The surface that the nanobody covered on RelE, a bacterial addiction module toxin, comprised the end of a helix, the loop after it and a neighbouring hairpin. All structures and outcomes here were computed, with every statement about binding resting on prediction rather than measurement.

Target sequence: MPKWEQAKVYNSFRLLAEFGTLLGMPHARHIQGKLWELRPGGVRLLYFTFENSQFVILHGFRKQTNQTPRLEIEIALRRVQELEET

Starting nanobody: EVQLVESGGGLVQPGGSLRLSCAASGRTFSDYHFGWFRQAPGQEREFVALINSSGSLIDYSDSAKGRFTISRDNAKNTVYLQMNSLKPEDTGVYFCAAQHRSNLGQNYWGQGTQVTVSS

Backbone model:
Amino acid sequence: MPKWEQAKVYNSFRLLAEFGTLLGMPHARHIQGKLWELRPGGVRLLYFTFENSQFVILHGFRKQTNQTPRLEIEIALRRVQELEET
Amino acid sequence: EVQLVESGGGLVQPGGSLRLSCAASGRTFSDYHFGWFRQAPGQEREFVALINSSGSLIDYSDSAKGRFTISRDNAKNTVYLQMNSLKPEDTGVYFCAAQHRSNLGQNYWGQGTQVTVSS
């Protein structure tokens, strides 16, 4: 991952940590339930919101279209299920 | 809990200016992050500007950067959006949002104020 892309990812994490679910488009998009998508540059990061202002990055992929592919959503949801089982 | 009332919207010519106000009522205004969002018909609501509880972190959307300024006045319990160099693309309903710094999963929204940029 190039340094300019790493910097965009780090900035997006700072905004998420500070503003939580107030963070919206173009930085973040709601997908379903507690699942959200962070959008630094050409990278997409699916994250889950937990109670007490906690956020967990579940899955990352590169943008192919403006819509989030269902396969990527299913991967993220499976990882949430794994977290809840521990 | 906080209640939000926006004002200052209206009809303005391209290139013109408007200042939106968001009056907040409820407990401890200084503990809240605020944002301005807008929504045109048929589009998703999009972020315009964010300001954290201390005022030390401000962020703008690409479309707002350089033209819009978010500010807060803790003495008046009010958040502002100064909008300059308005374009027809800025047309939409503008919403104020609030979030307590200790509860980043709970957002409060105003009812919105209409901004129309048209000749």

Residues are numbered sequentially along each chain, not by an antibody scheme. Each round mutated the template, the best design up to that point.

## Round 1: G105K

In CDR3, G105 only grazed target T21. G105K left predicted affinity essentially unchanged and was set aside. The lysine packed against the target's T21 and E51, hydrogen-bonded to its F50 backbone and formed a salt bridge with E51. Desolvating the charges may have offset these gains.

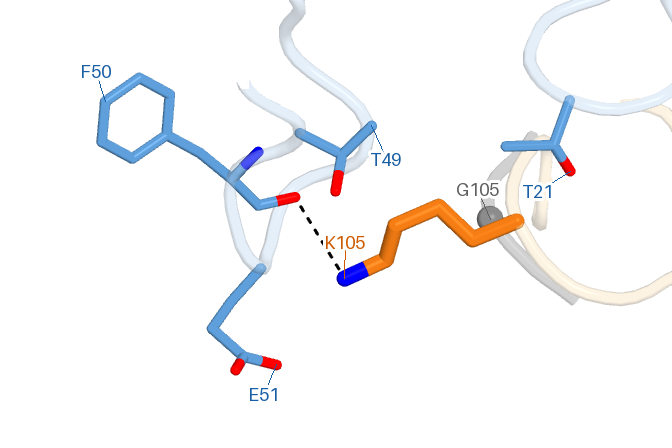
G105K beside target T21, T49, F50 and E51, with the old side chain gray, the new one orange and target residues blue. Dashes in these pictures mark polar contacts in a single prediction; the description keeps to bonds found in a majority of the models.

## Round 2: Q99N

Q99N shortened a CDR3 residue that hydrogen-bonded to the backbone of target F19 and packed on L22. The variant ranked higher and became the template. Asparagine kept both contacts, while the binder's N103 backbone gained a bond to target S53 and N107 packed against target T21. The shorter amide probably let CDR3 settle closer.

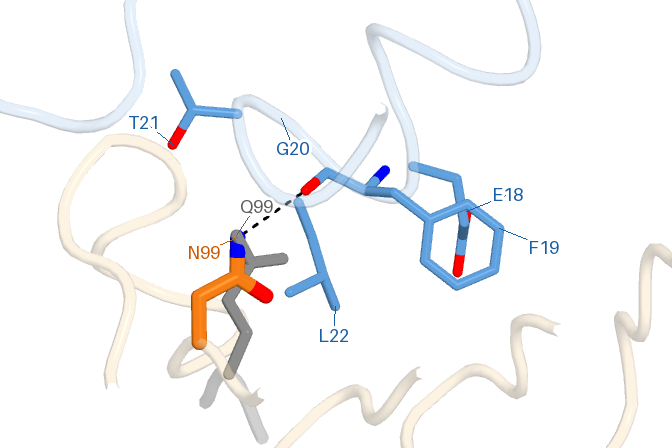
Q99N with target residues E18 to L22.

## Round 3: G105Q

G105, lightly touching target T21 and F55, next became glutamine. G105Q was predicted to improve binding and was retained. The new amide hydrogen-bonded to the target's S53 backbone, perhaps anchoring CDR3 to the hairpin without lysine's desolvation cost.

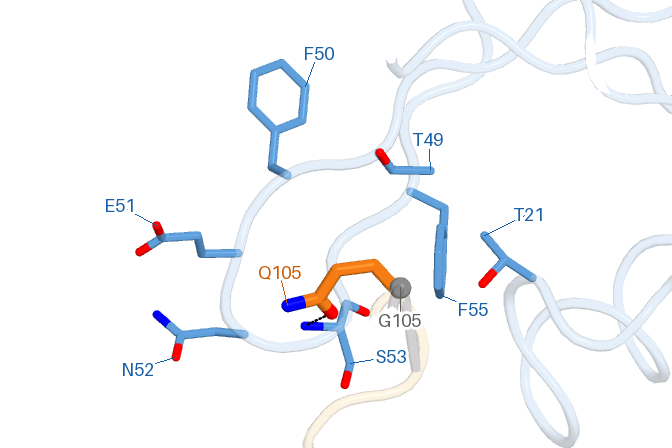
G105Q near target T21, T49 to S53, and F55.

## Round 4: L57M

L57M altered a CDR2 residue resting on target E18 and F19. It ranked level with the template, which stayed. Methionine covered the same residues and also reached target R14, apparently to little benefit.

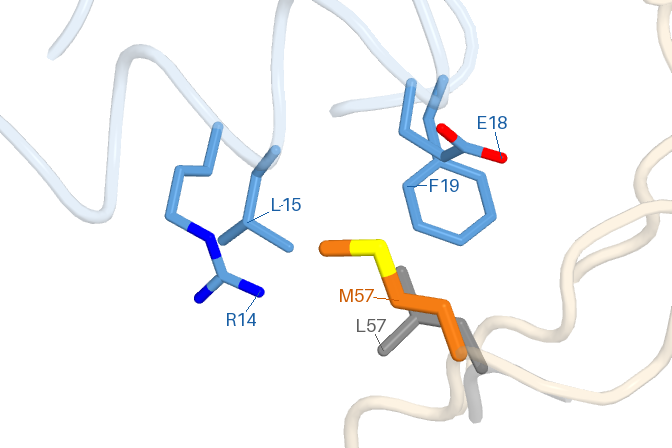
L57M against target R14, L15, E18 and F19.

## Round 5: H33N

H33, in CDR1, bonded to the target's E18 backbone and packed on F19. H33N made no appreciable difference to the prediction and was not kept. Asparagine preserved both contacts, suggesting that the ring was dispensable. Elsewhere, L104 gained packing on target E18, and framework E44 lost its salt bridge to target R29.

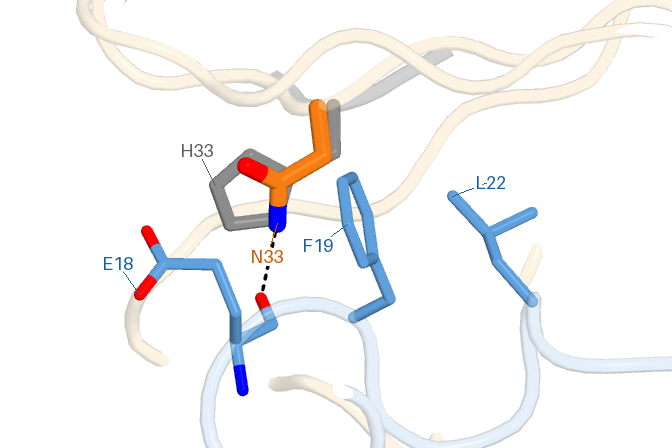
H33N with target E18, F19 and L22.

## Round 6: N107D

N107D placed an acid in CDR3, where asparagine bonded to both the backbone and side chain of target T21 and packed on T21 and L22. It ranked worse and was dropped. Aspartate kept the packing and side-chain bond but lost the backbone bond, probably because a carboxylate cannot donate hydrogen. The binder's E44 salt bridge also disappeared, though round 5 had tolerated that.

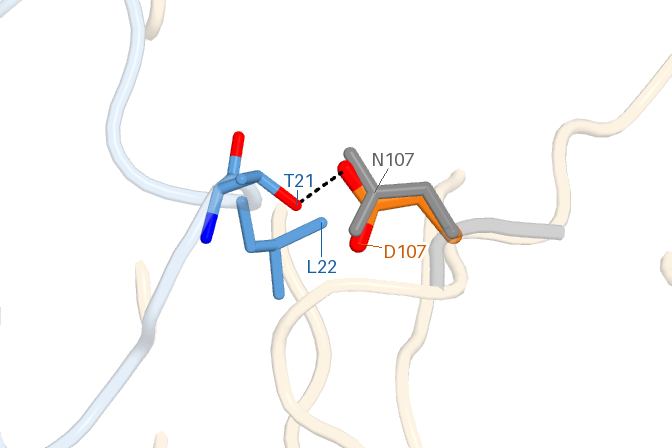
N107D beside target T21 and L22.

## Round 7: I51G/A97S/L104K

I51 and A97 scarcely contacted target F19 and L22, respectively, whereas L104 bonded through its backbone to target T21 and S53 and packed on S53 and F55. I51G/A97S/L104K came out neither ahead nor behind in the prediction, so the template stood. G51 and S97 remained peripheral. K104 preserved leucine's contacts, added packing on target E18 and F19, and bonded to the A17 and E18 backbones. Gains and losses among the three may have cancelled.

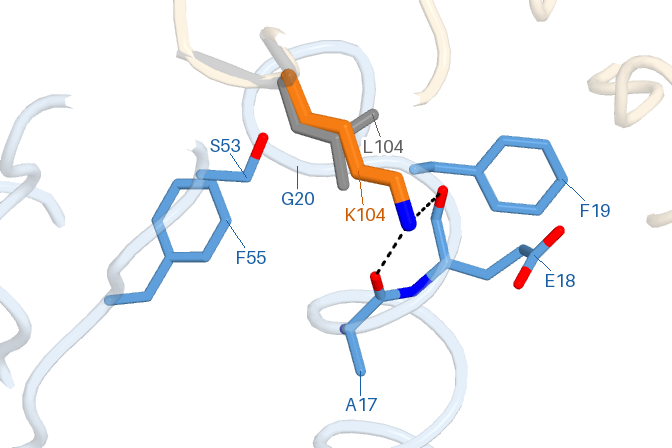
L104K among target A17 to G20, S53 and F55.

## Round 8: L57V/D59I

L57V/D59I changed two CDR2 residues: the leucine on target E18 and F19, and an aspartate hydrogen-bonded to target H27. Predicted affinity was higher, and both were carried forward. V57 kept its packing, I59 traded the hydrogen bond for packing on target L15 and F19, and Q105 gained contact with target T49, F50 and F55. Better covering of the helix's hydrophobic face was a plausible cause, although neither mutation was tested alone.

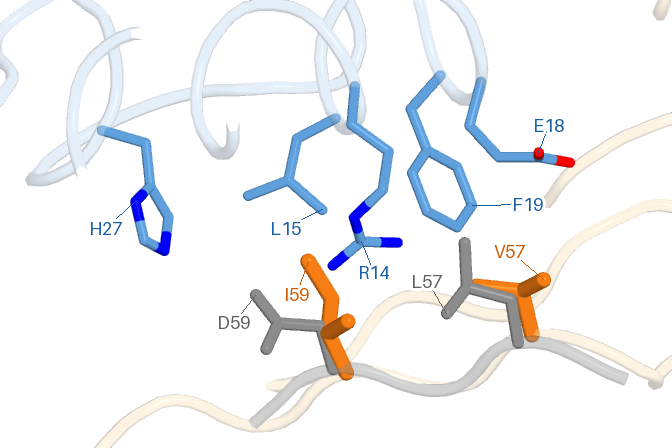
L57V/D59I with target R14, L15, E18, F19 and H27.

## Round 9: L50I/V57A/N99D

L50I/V57A/N99D altered three neighbours of target F19. CDR2's L50 packed on it and L22, V57 on it and E18, and N99 bonded to its backbone. The variant ranked far lower and was discarded. No reliable pose emerged, so reduced packing and loss of the amide donor remained only possible explanations.

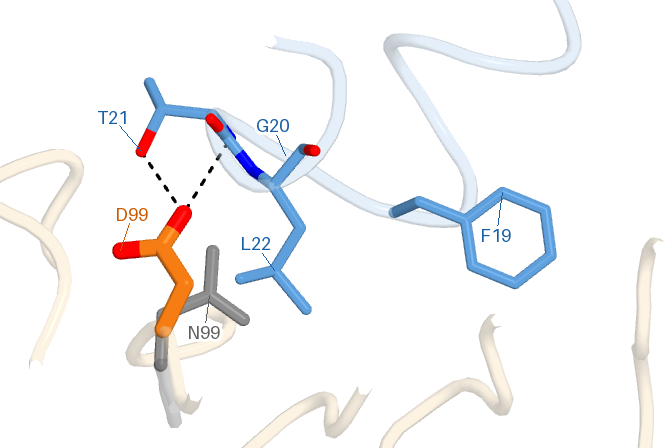
N99D and target F19 to L22.

## Round 10: N107L

N107L substituted leucine for the asparagine bonded to target T21. It was predicted to impair binding severely and was rejected. Packing on target T21 and L22 survived, but both hydrogen bonds vanished, and V57 and Q105 lost some packing. Together with N107D, this suggested that the site needed the amide's bonds more than its bulk.

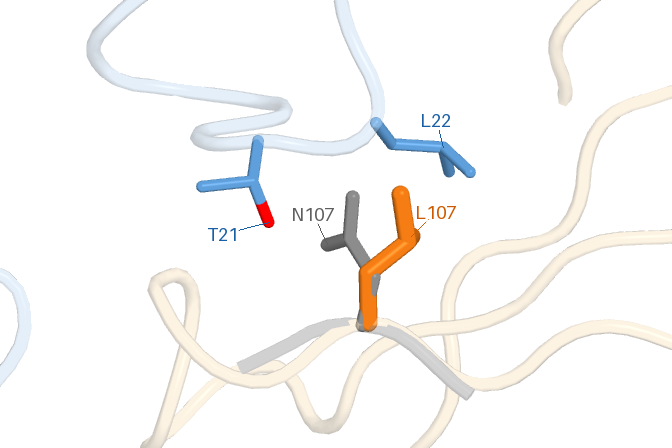
N107L against target T21 and L22.

## Round 11: V57D/S102Y/N107L

V57D/S102Y/N107L combined the same mutation with changes to V57, on target E18 and F19, and CDR3's S102, whose backbone bonded to target S53. It came out far behind in the prediction and was not adopted. Y102 kept its bond, D57 brought a negative charge close to target E18, and L107 again lacked hydrogen bonds. N107L alone had produced a large drop, so the cost of the likely repulsion was unclear.

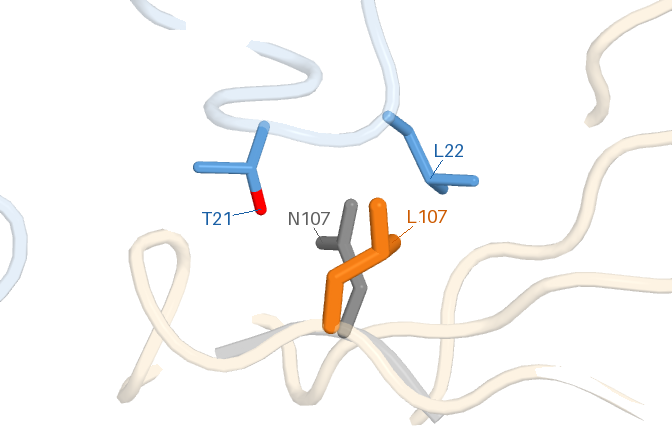
N107L from the triple variant, with target T21 and L22.

## Round 12: N99M

N99 bonded to the target's F19 backbone and touched L22. With N99M, predicted affinity was much lower, and asparagine stayed. Methionine packed along target G20 to L22 but could not supply the bond. The binder's N103 also lost its bond to target S53, and Q105 some hairpin packing. A long nonpolar side chain probably disturbed the seating of CDR3.

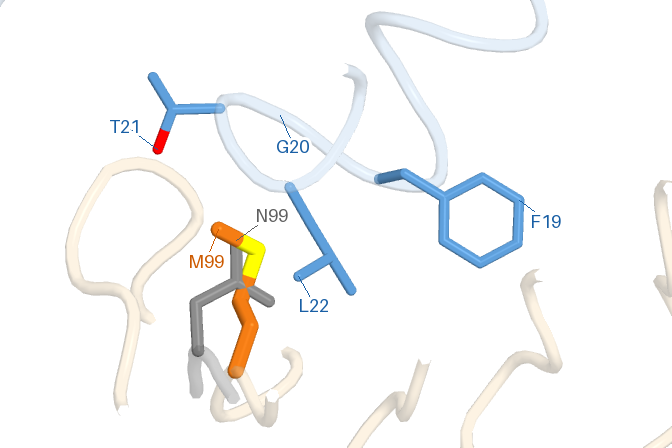
N99M alongside target F19 to L22.

## Round 13: I51M/N52K/V57M

In CDR2, I51 brushed target F19, while the binder's N52 and V57 packed on target E18 and F19, with N52 also hydrogen-bonding to E18. I51M/N52K/V57M ranked better and became the template. K52 formed a salt bridge with target E18, M57 maintained the packing and M51 stayed marginal. H33 lost its contacts, and I59 no longer reached target L15. Charge pairing was a likely contributor, but no variant isolated it.

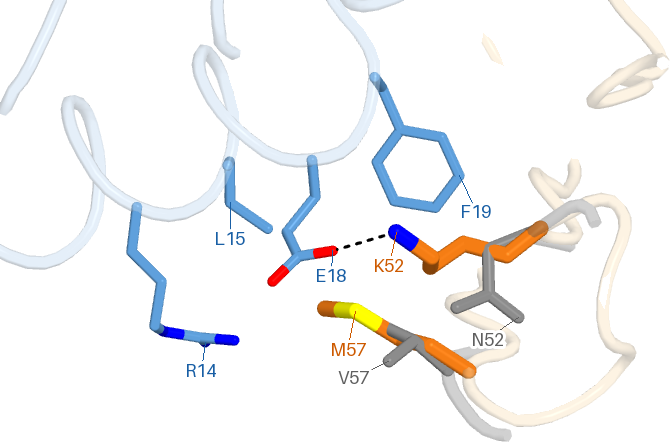
N52K and V57M facing target R14, L15, E18 and F19.

## Round 14: R101Y/N103L/L104F

R101Y/N103L/L104F changed three CDR3 residues around target S53: R101 skimmed it, while the N103 and L104 backbones bonded to it. A large loss of binding was predicted, leaving the template in place. Y101 made no stable contact, and both backbone bonds to S53 disappeared. F104 added packing on target F19 and G20, but Q105 lost contact with target F50 and F55. Together, the mutations may have shifted the loop on the hairpin.

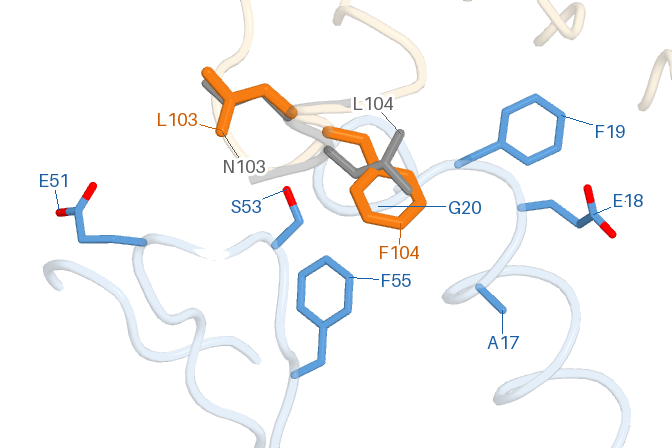
N103L and L104F near target A17 to G20, E51, S53 and F55.

## Round 15: G35L

G35L added a side chain in CDR1, where glycine lay at the edge of contact with target L22. It ranked much worse and was abandoned. The complex could not be modelled confidently, but leucine may have crowded the space that L22 occupied.

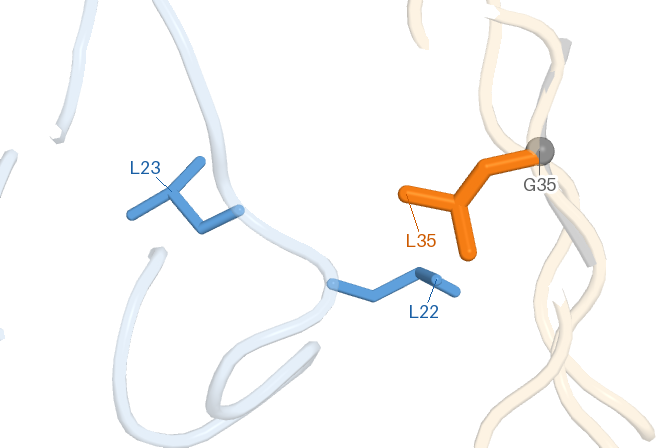
G35L, laid onto the earlier design's pose, with target L22 and L23.

## Round 16: R101K

R101K conserved the charge of a residue that only skimmed target S53. The ranking hardly moved, and arginine was kept. Lysine made no persistent contact, consistent with a position outside the main interface.

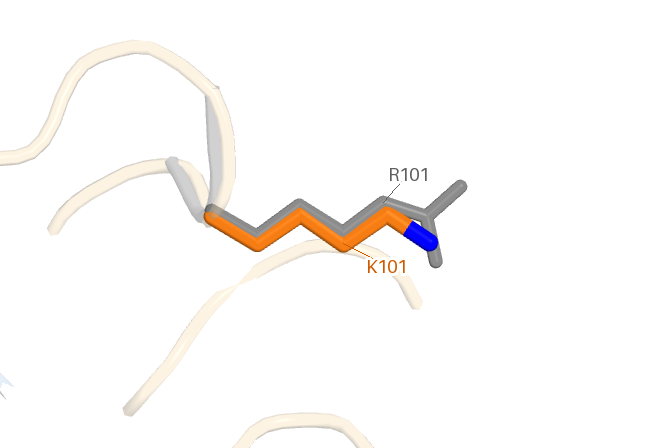
R101K, with no target residue close enough to be drawn.

## Round 17: L50K/M51A/L104M

L50 packed on target F19, L22 and L23, M51 grazed F19, and L104 lay against target S53 and F55. L50K/M51A/L104M ranked far lower and was rejected. It yielded no dependable pose. Burying lysine in a hydrophobic patch was the likeliest problem, particularly as the other positions had accepted substitutions before, but this was not tested separately.

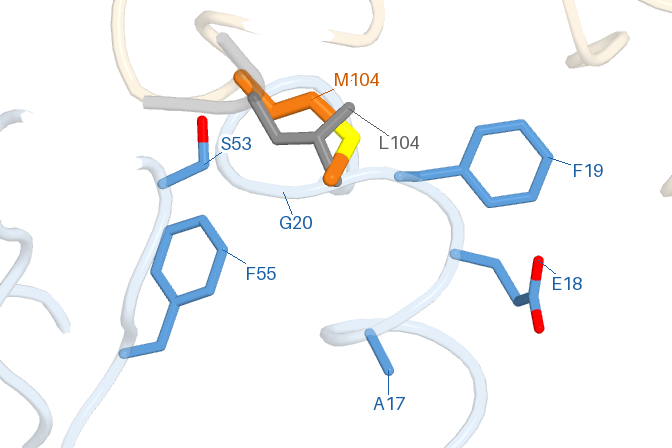
L104M with target A17 to G20, S53 and F55.

## The resulting design and the target's preferences

The best design came from round 13 and differed from the start by I51M/N52K/L57M/D59I/Q99N/G105Q. It ranked far higher than the starting nanobody, with a confidently predicted interface.

Final sequence: EVQLVESGGGLVQPGGSLRLSCAASGRTFSDYHFGWFRQAPGQEREFVALMKSSGSMIIYSDSAKGRFTISRDNAKNTVYLQMNSLKPEDTGVYFCAANHRSNLQQNYWGQGTQVTVSS

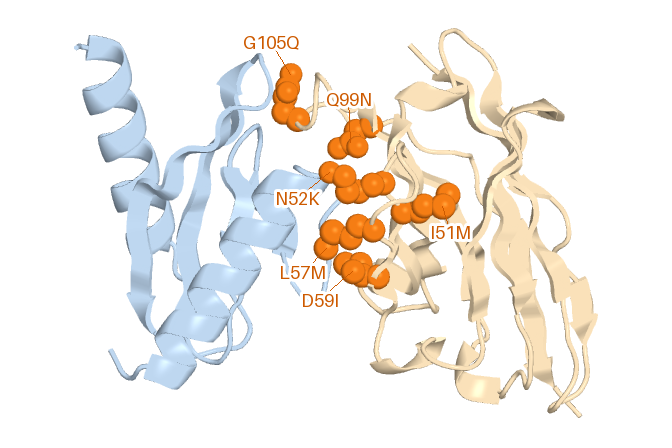
The final complex, with the target pale blue, the binder pale orange and side chains that differ from the start as orange spheres.

The predictions favored hydrophobic cover for target F19 and L22, supplied by the binder's F37, L50, M57 and I59, with glycine at 35 apparently leaving room. Beside this patch, K52 paired with target E18. In the framework, F47 held target M25 to H27, and E44 paired with target R29.

Along the target's loop and hairpin, the predictions favored neutral amides: N99 for the F19 backbone, N107 for T21, and Q105 for the S53 backbone and E51. The backbone of binder residues 102 to 104 added bonds to target S53, and L104 packed on target F55.

The predictions argued against nonpolar replacements at 99 or 107, an acid at 107 and bulk at 35. Less certainly, since the evidence came from combined mutations, they disfavored a charge at 50, an acid facing target E18 and a bulkier hydrophobic CDR3 tip. Extra contacts alone often left the ranking unchanged.